# Reading a nanobody interface, one mutant at a time

The starting design is a 116-residue nanobody that lays its three CDR loops and part of its framework against a patch of helices, loops and strand. That patch belongs to its target, a probable molybdenum cofactor guanylyltransferase from Acidobacteriaceae.

Target sequence: MSALLSAEGFVLAGGQSSRMGRDKALLELAGKPLIFRALNTLRSAGLLAKIAGAKADLSPFSSVVPDEITDAGPLGGICSALEVAEADLIAFLPVDLPLIPASLIRILIEDAGLTGVAVTVPSLNGFAQTFPAVVRREASRVLRAELEAGRLGVFAAFRSLGVRVVPVEFVPLSDEHGWPAYRWFWNVNTPEDLARVESALSAG

Starting nanobody: QVQLQESGGGLVQAGGSLRLSCVASGRSISDMVTVWFRQAPGKERKFVAAIRGSKTSYAESVKGRFTISRDNAKNTVHLQMNSLKPEDTAVYYCHSYDFETIPNYWGKGTQVTVSS

Predicted structure:
């Protein structure tokens, strides 16, 4: 197994929730757009950081790979990204997970490189999380087939390839805030979610 | 590697205009993302505008009043600020990054003060 596998990253801003994710990507959290935060997380993990599935209005922030089918959910964006990617391992971070630490992404990439499993995701308290995910580029054909068959569930498509789960409780991780890991997986989907994350950031 | 220097700040009355410049040295910014942020005293840095190539994005609070642009020949990004309001008072920072490399760069900031 090669320790020299290359990696690159994509922020998911498209898919079936793409209308919310697209508008959500420009929402500001502590003064910064969610898209800027997600790109910065990937770059802090040492990755090229591009955008999957977004409209042209996100193109000032990085290169954008458009979805071919806007209502295909996140799986559509994943497939489009894998088909243009040049690296061996591809990290996916949804724009609505603004608190994921770069160190978690680095650990998932390292684990994927060592195990060779097609998809690597974290778990929290025994529950696998669909994202952030590290996917081997070669999984592209299988995931495209799931998409074309109308099976749009991302985690189900991942399971068809084999999924490696990394429990965050068993890996020494730190973030700059020292937060408990459950905060890392807070989604921003509603004004209440945004307020909760804003409050946590200002207390730190 | 890249050094960013902001200029063009100053004191201006509400309704006035200023033009900020961010001059890069050490590397061309033509293939980079450049973002203006601003920071009022005691507050976090806030997004103002971004440019990559000809593509631009603006914070809602400045849309229609501010225009970001780039002069590749001078390796400079500009922020034209019109119809200034007291709430625009802040230190303005330029920030640049390349989506394909890790280094990202910050200027030291330029003060803009808008009096009522």
């Amino acid at each position: 197994m090669s320790a020299l596998l290359s990696a690159e990253g994509f922020v998911l801003a498209g898919g079936q929730s793409s209308r919310m994710g697209r508008d959500k990507a420009l929402l500001e959290l502590a003064g910064k757009p969610l898209i800027f935060r997600a790109l910065n997380t990937l770059r802090s993990a040492g990755l090229l950081a591009k955008i999957a599935g977004a409209k042209a209005d996100l193109s000032p922030f990085s290169s954008v790979v458009p979805d071919e089918i806007t209502d295909a959910g996140p799986l559509g964006g994943i497939c489009s990204a894998l088909e243009v990617a040049e690296a061996d391992l591809i990290a996916f971070l949804p724009v609505d997970l603004p608190l994921i630490p770069a160190s978690l992404i680095r650990i998932l990439i390292e684990d994927a490189g060592l195990t060779g499993v097609a998809v690597t995701v974290p778990s929290l308290n025994g529950f696998a999380q669909t994202f952030p995910a590290v996917v081997r580029r070669e999984a592209s054909r299988v995931l495209r087939a799931e998409l074309e068959a109308g099976r749009l569930g991302v985690f189900a498509a991942f399971r068809s390839l084999g999924v490696r789960v990394v429990p965050v409780e068993f890996v020494p991780l730190s973030d700059e805030h020292g937060w408990p890991a459950y905060r890392w997986f807070w989604n921003v989907n509603t004004p209440e979610d945004l307020a909760r994350v804003e409050s946590a950031l200002s207390a730190g | 590697q890249v050094q960013l220097q902001e200029s063009g700040g100053g004191l201006v009355q509400a309704g006035g205009s200023l033009r900020l410049s961010c001059v890069a040295s050490g590397r061309s910014i033509s293939d980079m993302v450049t973002v203006w942020f601003r920071q009022a005293p005691g507050k976090e840095r806030k997004f103002v505008a971004a440019i990559r190539g000809s593509k631009t994005s603006y914070a809602e609070s400045v849309k229609g009043r501010f225009t970001i642009s780039r002069d590749n020949a001078k390796n400079t990004v500009h922020l034209q600020m019109n119809s200034l309001k007291p709430e625009d008072t802040a230190v303005y920072y330029c920030h640049s990054y390349d989506f394909e490399t890790i280094p990202n760069y910050w200027g030291k900031g330029t003060q803009v003060t808008v009096s009522s």

All structures and binding effects here are model predictions, and experiments might show otherwise. Numbering is sequential along each chain, without an antibody scheme, and residues belong to the nanobody unless marked as the target's.

V33, F47, A50 and S57 surround target F61, while Y97 hydrogen-bonds to its backbone. In CDR2, R52 bonds to the backbone of target S59 and S62. F37, H95 and Y97 rest against target F36, and the tip of CDR3 reaches target G46, L48 and K50. This design is the current lead until a mutant outperforms it.

## 1. V33I, I51V, D98W and I102Q

What happens when V33I, I51V, D98W and I102Q are made together?

Predicted binding is essentially unchanged, so the starting design stays. I33 meets target F61 as valine did, and position 51 remains peripheral. Q102 gives up isoleucine's contact with target G46, but the W98 backbone and N104 gain hydrogen bonds to target R43. The gains and the loss may offset each other.

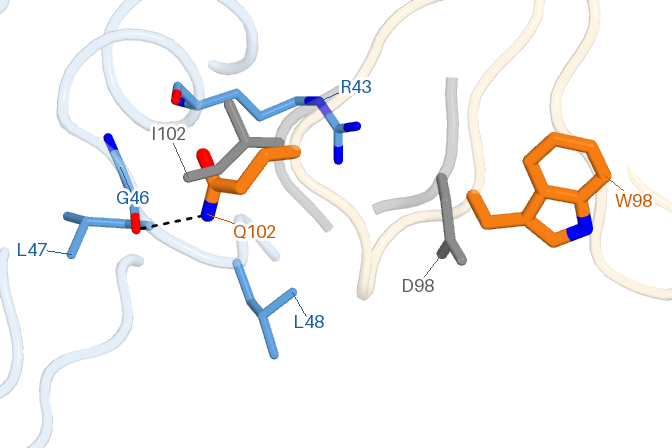
I102Q and D98W near target R43, G46 and L48, with old side chains in gray, new ones in orange and target residues in blue. In every panel, a dashed line is a polar contact in that particular model; some don't hold up in repeat predictions, and the text doesn't count them.

## 2. S57N

How does S57N, an exchange of polar side chains in CDR2, affect the design?

Predicted binding is much weaker. Serine fits against target P60 and F61, whereas the mutant has no reliable placement on the target. The larger amide may be hard to accommodate there, though no contacts are available to confirm this.

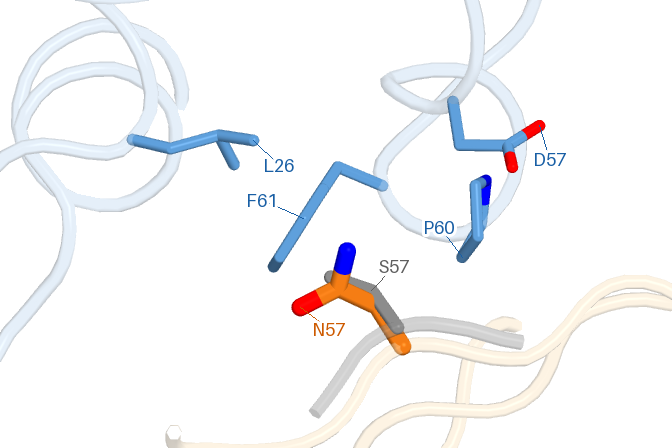
S57N beside target L26, D57, P60 and F61.

## 3. R52K, Y97A, F99H and E100Q

What follows from combining R52K, Y97A, F99H and E100Q?

The modelled interface deteriorates sharply, and no convincing complex emerges. In the current lead, R52 and Y97 bond to the backbone of target S59, F61 and S62, while F99 lies against target K50 and S63, and E100 against target L48. With so much disturbed, no single substitution can be blamed.

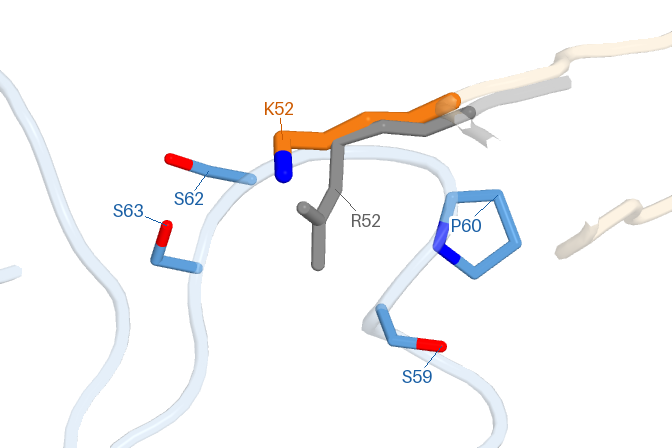
R52K, one of this mutant's substitutions, with target S59, P60, S62 and S63.

## 4. R52K

What does R52K do alone?

It is predicted to be very harmful, leaving the nanobody without a dependable bound position. Lysine keeps the positive charge, so charge alone appears insufficient. Arginine's flat guanidinium group donates hydrogen bonds in several directions, which probably lets it bridge the backbone of target S59 and S62.

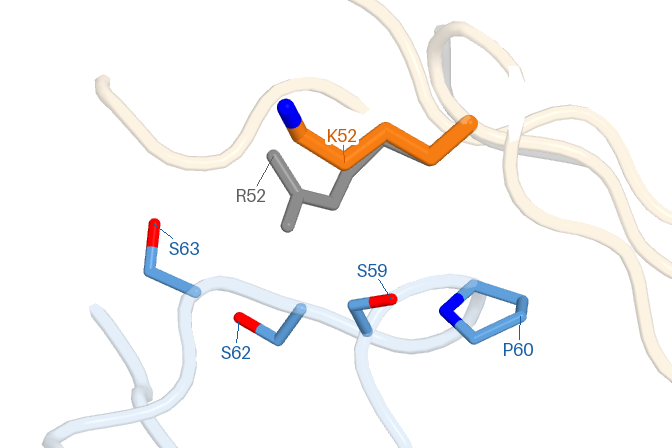
R52K facing target S59, P60, S62 and S63.

## 5. V33W and H95I

How does the nanobody respond to V33W with H95I?

Predicted binding is greatly reduced. V33 normally touches target F61 and H95 touches target F36, but this mutant cannot be placed with confidence. Tryptophan may crowd the first site, or branched isoleucine may be a poor replacement for a flat ring at the second.

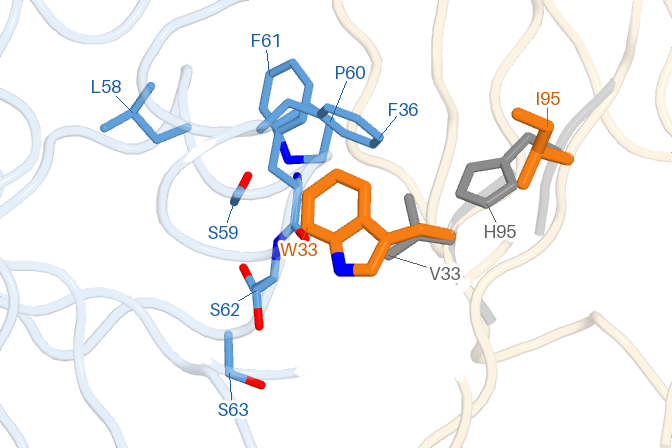
V33W and H95I laid onto the earlier design's pose, near target F36, P60 and F61.

## 6. P103I

What is the effect of P103I in CDR3?

Predicted binding is far weaker, with no trustworthy bound arrangement. P103 has no consistent contact with the target, so contacts do not explain this. Proline restricts its own backbone and may help hold CDR3 in a useful shape.

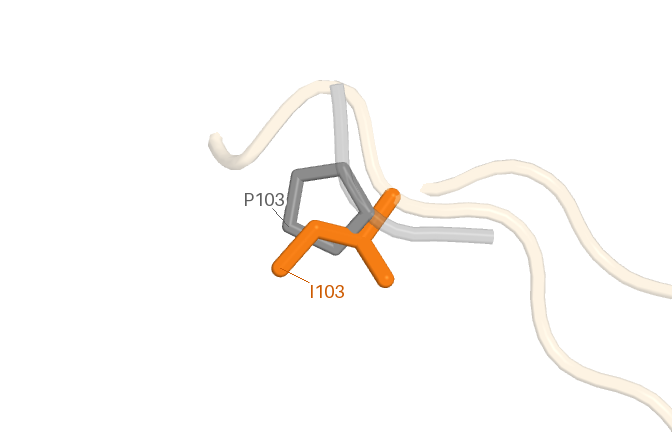
P103I, with no target residue close enough to be drawn.

## 7. H95W

How does the larger ring of H95W fare?

The modelled interface deteriorates. Tryptophan rests on target F36 as histidine did, but farther along CDR3, E100 loses its contact with target L48. The extra bulk finds no new partner and may displace the loop.

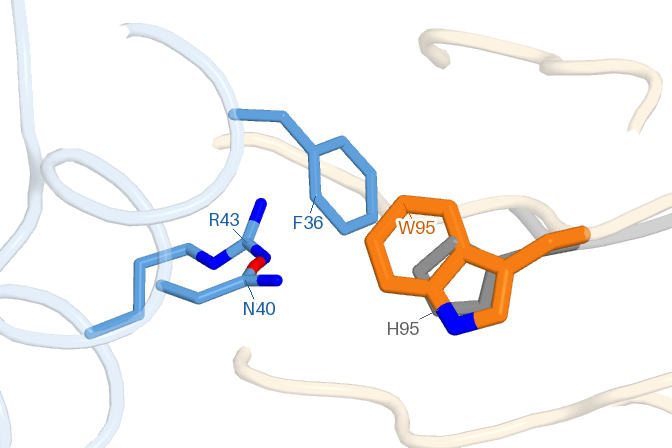
H95W near target F36, N40 and R43.

## 8. A50V

What comes of A50V at the start of CDR2?

Predicted binding is stronger, and this mutant becomes the current lead. Alanine reaches only target F61, whereas valine also reaches target P60. Its extra methyl groups plausibly fill space beside these nonpolar rings.

Other contacts shift too. D98 and T101 gain backbone hydrogen bonds to target R43, and I102 meets target L47, while V33 loses its packing with target F61 and E100 with target L48.

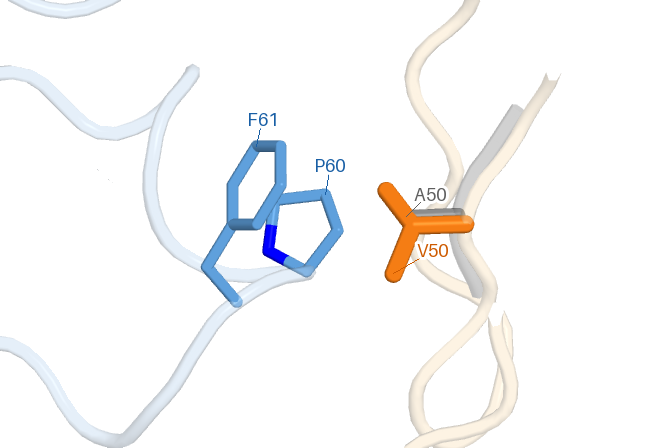
A50V next to target P60 and F61.

## 9. S54D, F99I, E100G and I102E

With V50 in place, what do S54D, F99I, E100G and I102E do?

The modelled interface improves, and all four are carried forward. Where F99 lay against target S62, I99 also meets target L48 and forms a main-chain hydrogen bond with the backbone of target A49. Flexible G100 may help the loop adopt this position.

E102 surrenders isoleucine's backbone bond to target R43 and its packing with target G46 and L47, while position 54 still makes no lasting contact. The new backbone pairing is a plausible source of the gain, but no substitution is tested separately.

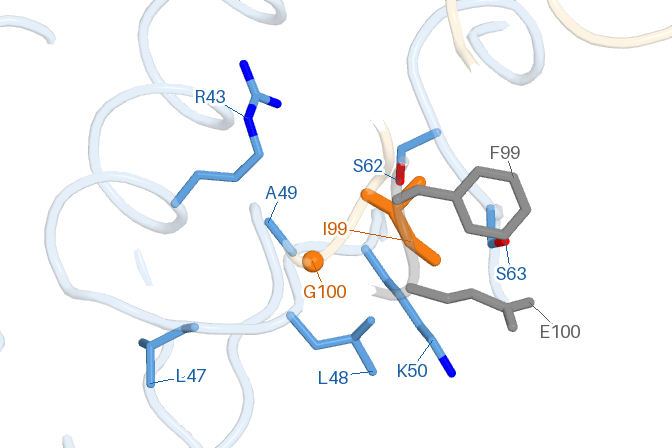
F99I and E100G near target L47, L48, A49 and S62.

## 10. R52Q

What happens when R52Q puts a neutral amide in CDR2?

Predicted binding is sharply reduced. Glutamine keeps the bond to the backbone of target S59 and the contact with target P60, but loses both bonding and packing at target S62. Together with R52K, this suggests that the site needs arginine's reach and its broad hydrogen-bonding head.

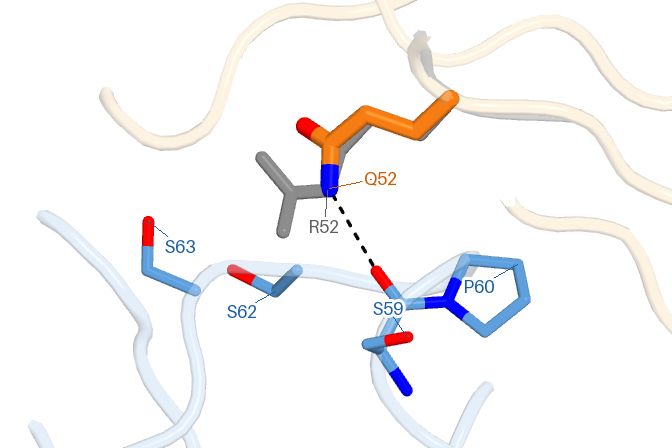
R52Q alongside target S59, P60, S62 and S63.

## 11. Y97F and I99F

How do two phenylalanines, from Y97F and I99F, suit CDR3?

The pair is predicted to be very harmful. F97 lies against target F36 and R43 but lacks the hydroxyl that bonded to the backbone of target F61. F99 only grazes target L47 and L48 and loses the backbone pairing with target A49, while H95 leaves target F36. The missing hydrogen bonds probably matter, although the two substitutions cannot be separated.

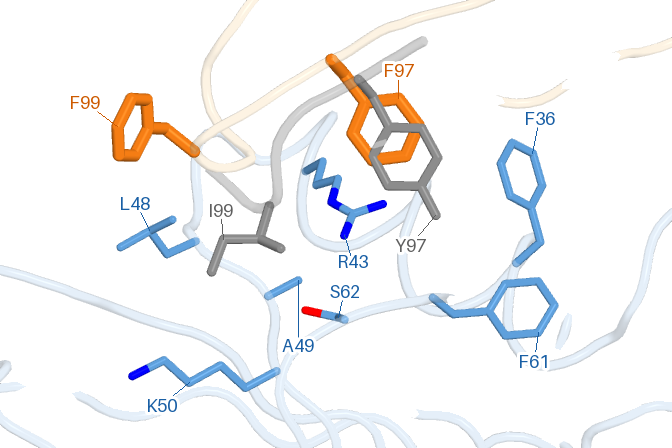
Y97F and I99F among target F36, R43, A49 and F61.

## 12. T56V, S57G, E102S and N104F

What is the combined effect of T56V, S57G, E102S and N104F?

Predicted binding is weaker. G57 retains little of serine's contact with target P60, V56 stays marginal, and S102 has no regular partner. F104 gains packing against target N40 and R43, and E44 against target A30. These additions may fail to compensate for a looser CDR2.

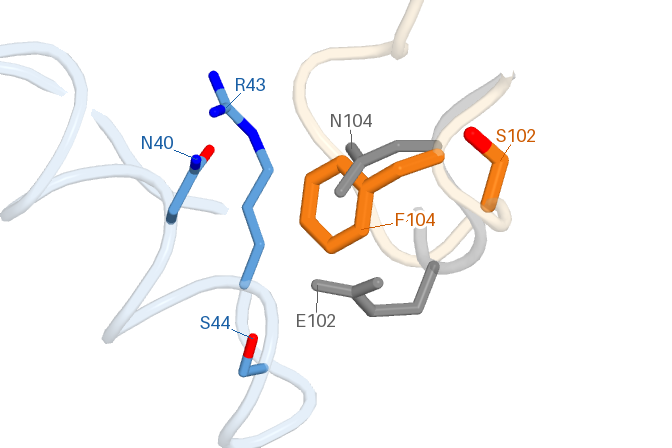
N104F and E102S near target N40, R43 and S44.

## 13. Y97V

How does Y97V, a change from aromatic to branched, affect the interface?

The modelled interface deteriorates. Valine still touches target R43 but cannot make tyrosine's bond to the backbone of target F61. I99 also loses its pairing with target A49 and its contact with target S62, suggesting that Y97 helps position the neighboring stretch of loop.

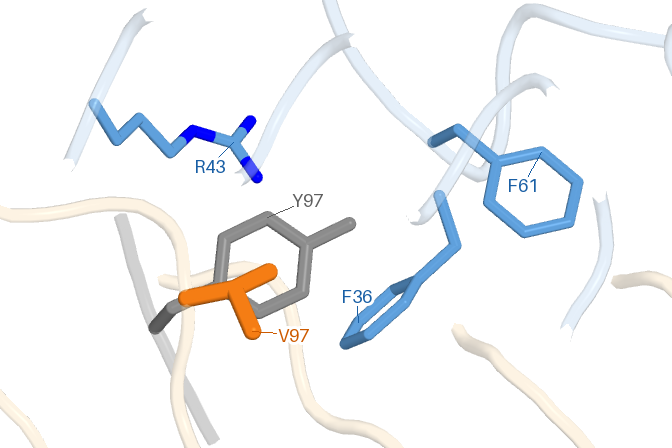
Y97V with target F36, R43 and F61.

## 14. K55V and E102Y

What results from pairing K55V with E102Y?

Predicted binding is reduced. V55 lies against target S59 and P60 just as lysine did, Y102 settles against target R43, and E44 gains contact with target A30. These contacts do not account for the decline.

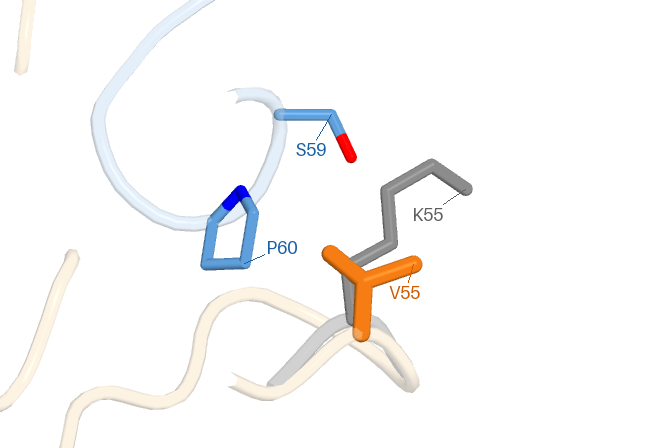
K55V beside target S59 and P60.

## 15. T56I and Y97L

How do T56I and Y97L perform together?

They are predicted to be harmful. Position 56 still only brushes target P60. L97 covers target F36 and R43 but offers no hydrogen bond to target F61, and I99 again loses its hold on target A49 and S62. The resemblance to Y97V makes position 97 the likelier cause, without proving it.

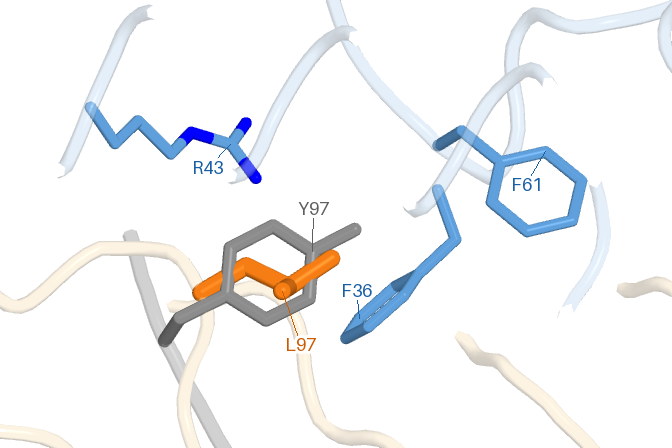
Y97L near target F36, R43 and F61.

## 16. E102N and N104A

What do E102N and N104A do at the end of CDR3?

Predicted binding is improved, making this mutant the current lead. E102 only skimmed target R43 and S44, and N102 has no persistent contact. Position 104 goes from brushing target N40 and R43 to brushing only the latter. No new contact explains the gain, which might instead reflect the loop's preferred shape.

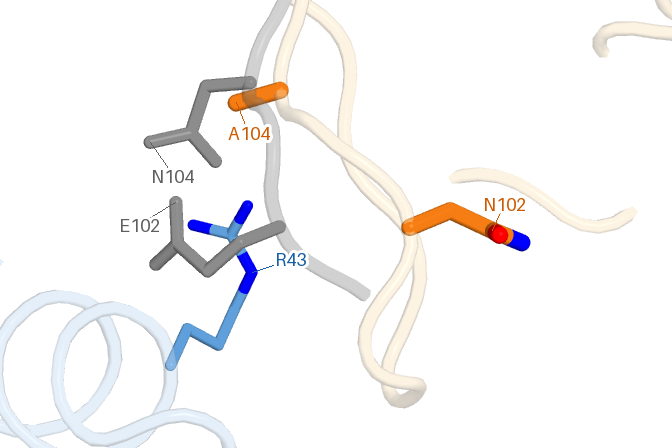
E102N and N104A near target R43, with the old binder laid onto the new pose.

## 17. R52L, K55S, S57T and Y97A

How does the current lead respond to R52L, K55S, S57T and Y97A?

The modelled interface deteriorates severely. L52 still touches target P60 and S62 but cannot supply arginine's hydrogen bonds, and A97 loses steady contact altogether. T57 only grazes target P60 and nearby residues. The backbone bonds from R45 to target K32 and from I99 to target A49 also disappear. A new bond from S55 to target S59 appears to be little compensation.

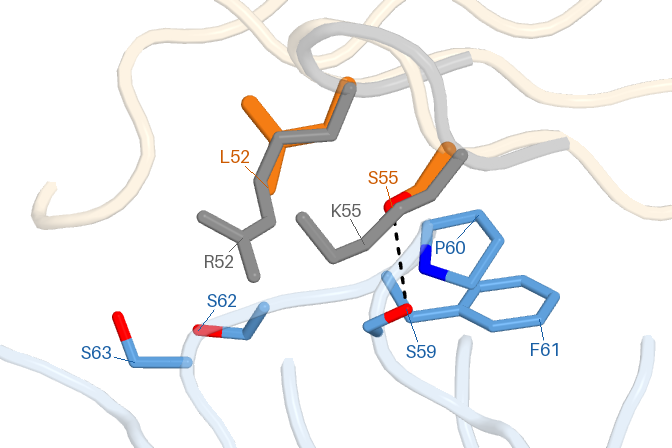
R52L and K55S beside target S59, P60, F61 and S62.

## 18. Y97M

What does the flexible side chain of Y97M do?

Predicted binding is weaker. Methionine keeps the contacts with target F36 and R43 and adds target L39, but the bond to the backbone of target F61 is gone. Once more, I99 loses its links to target A49 and S62. Extra nonpolar contact seems unable to replace tyrosine's rigid ring and hydroxyl.

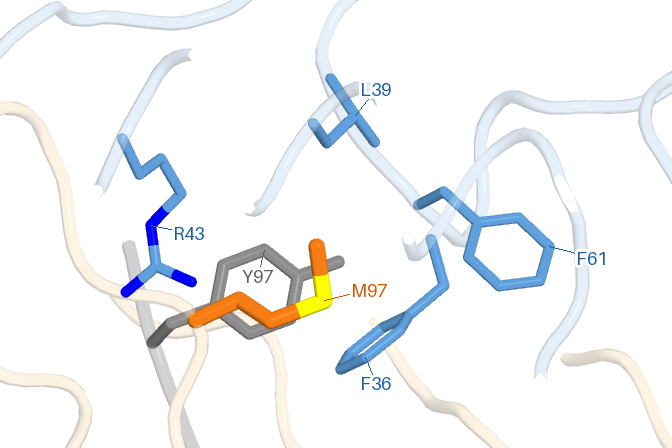
Y97M among target F36, L39, R43 and F61.

## What this target wants from a binder

The best design is mutant 16, which differs from the start by A50V, S54D, F99I, E100G, I102N and N104A. Its predicted binding is much stronger than the starting design's, and its interface is modelled with confidence.

Final nanobody: QVQLQESGGGLVQAGGSLRLSCVASGRSISDMVTVWFRQAPGKERKFVAVIRGDKTSYAESVKGRFTISRDNAKNTVHLQMNSLKPEDTAVYYCHSYDIGTNPAYWGKGTQVTVSS

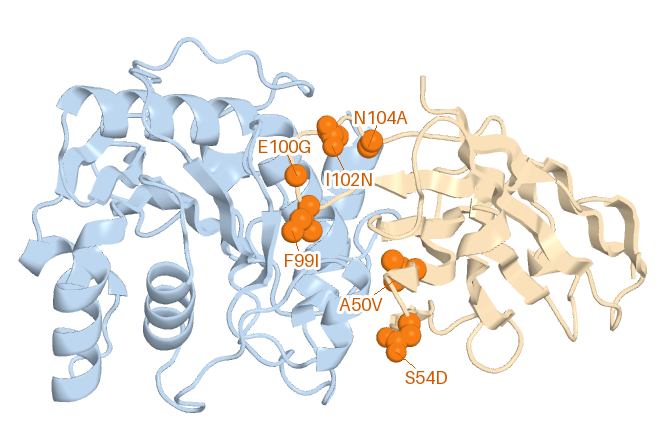
The whole final complex, with the target in pale blue, the binder in pale orange and side chains that differ from the start as orange spheres.

The predictions favor a close fit around target P60 and F61, secured by hydrogen bonds to the nearby backbone. Valine is preferred to alanine at position 50, the only gain traced to a single substitution. Arginine at 52 bridges target S59 and S62, and tyrosine at 97 combines packing against target F36 and R43 with a bond to target F61. Serine does better than asparagine at 57, and histidine better than tryptophan at 95.

Framework residues F37 and E44 through F47 cover target A30 through P33 and F36, though none was varied. In CDR3, the favored designs pair the I99 backbone with target A49. I99 and G100 are supported only as part of a group of substitutions, as are N102 and A104.

The predictions argue against replacing R52, Y97 or P103, and against adding bulk at 57 or 95. They also suggest that extra packing is a poor trade for a well-placed hydrogen bond to this target's backbone.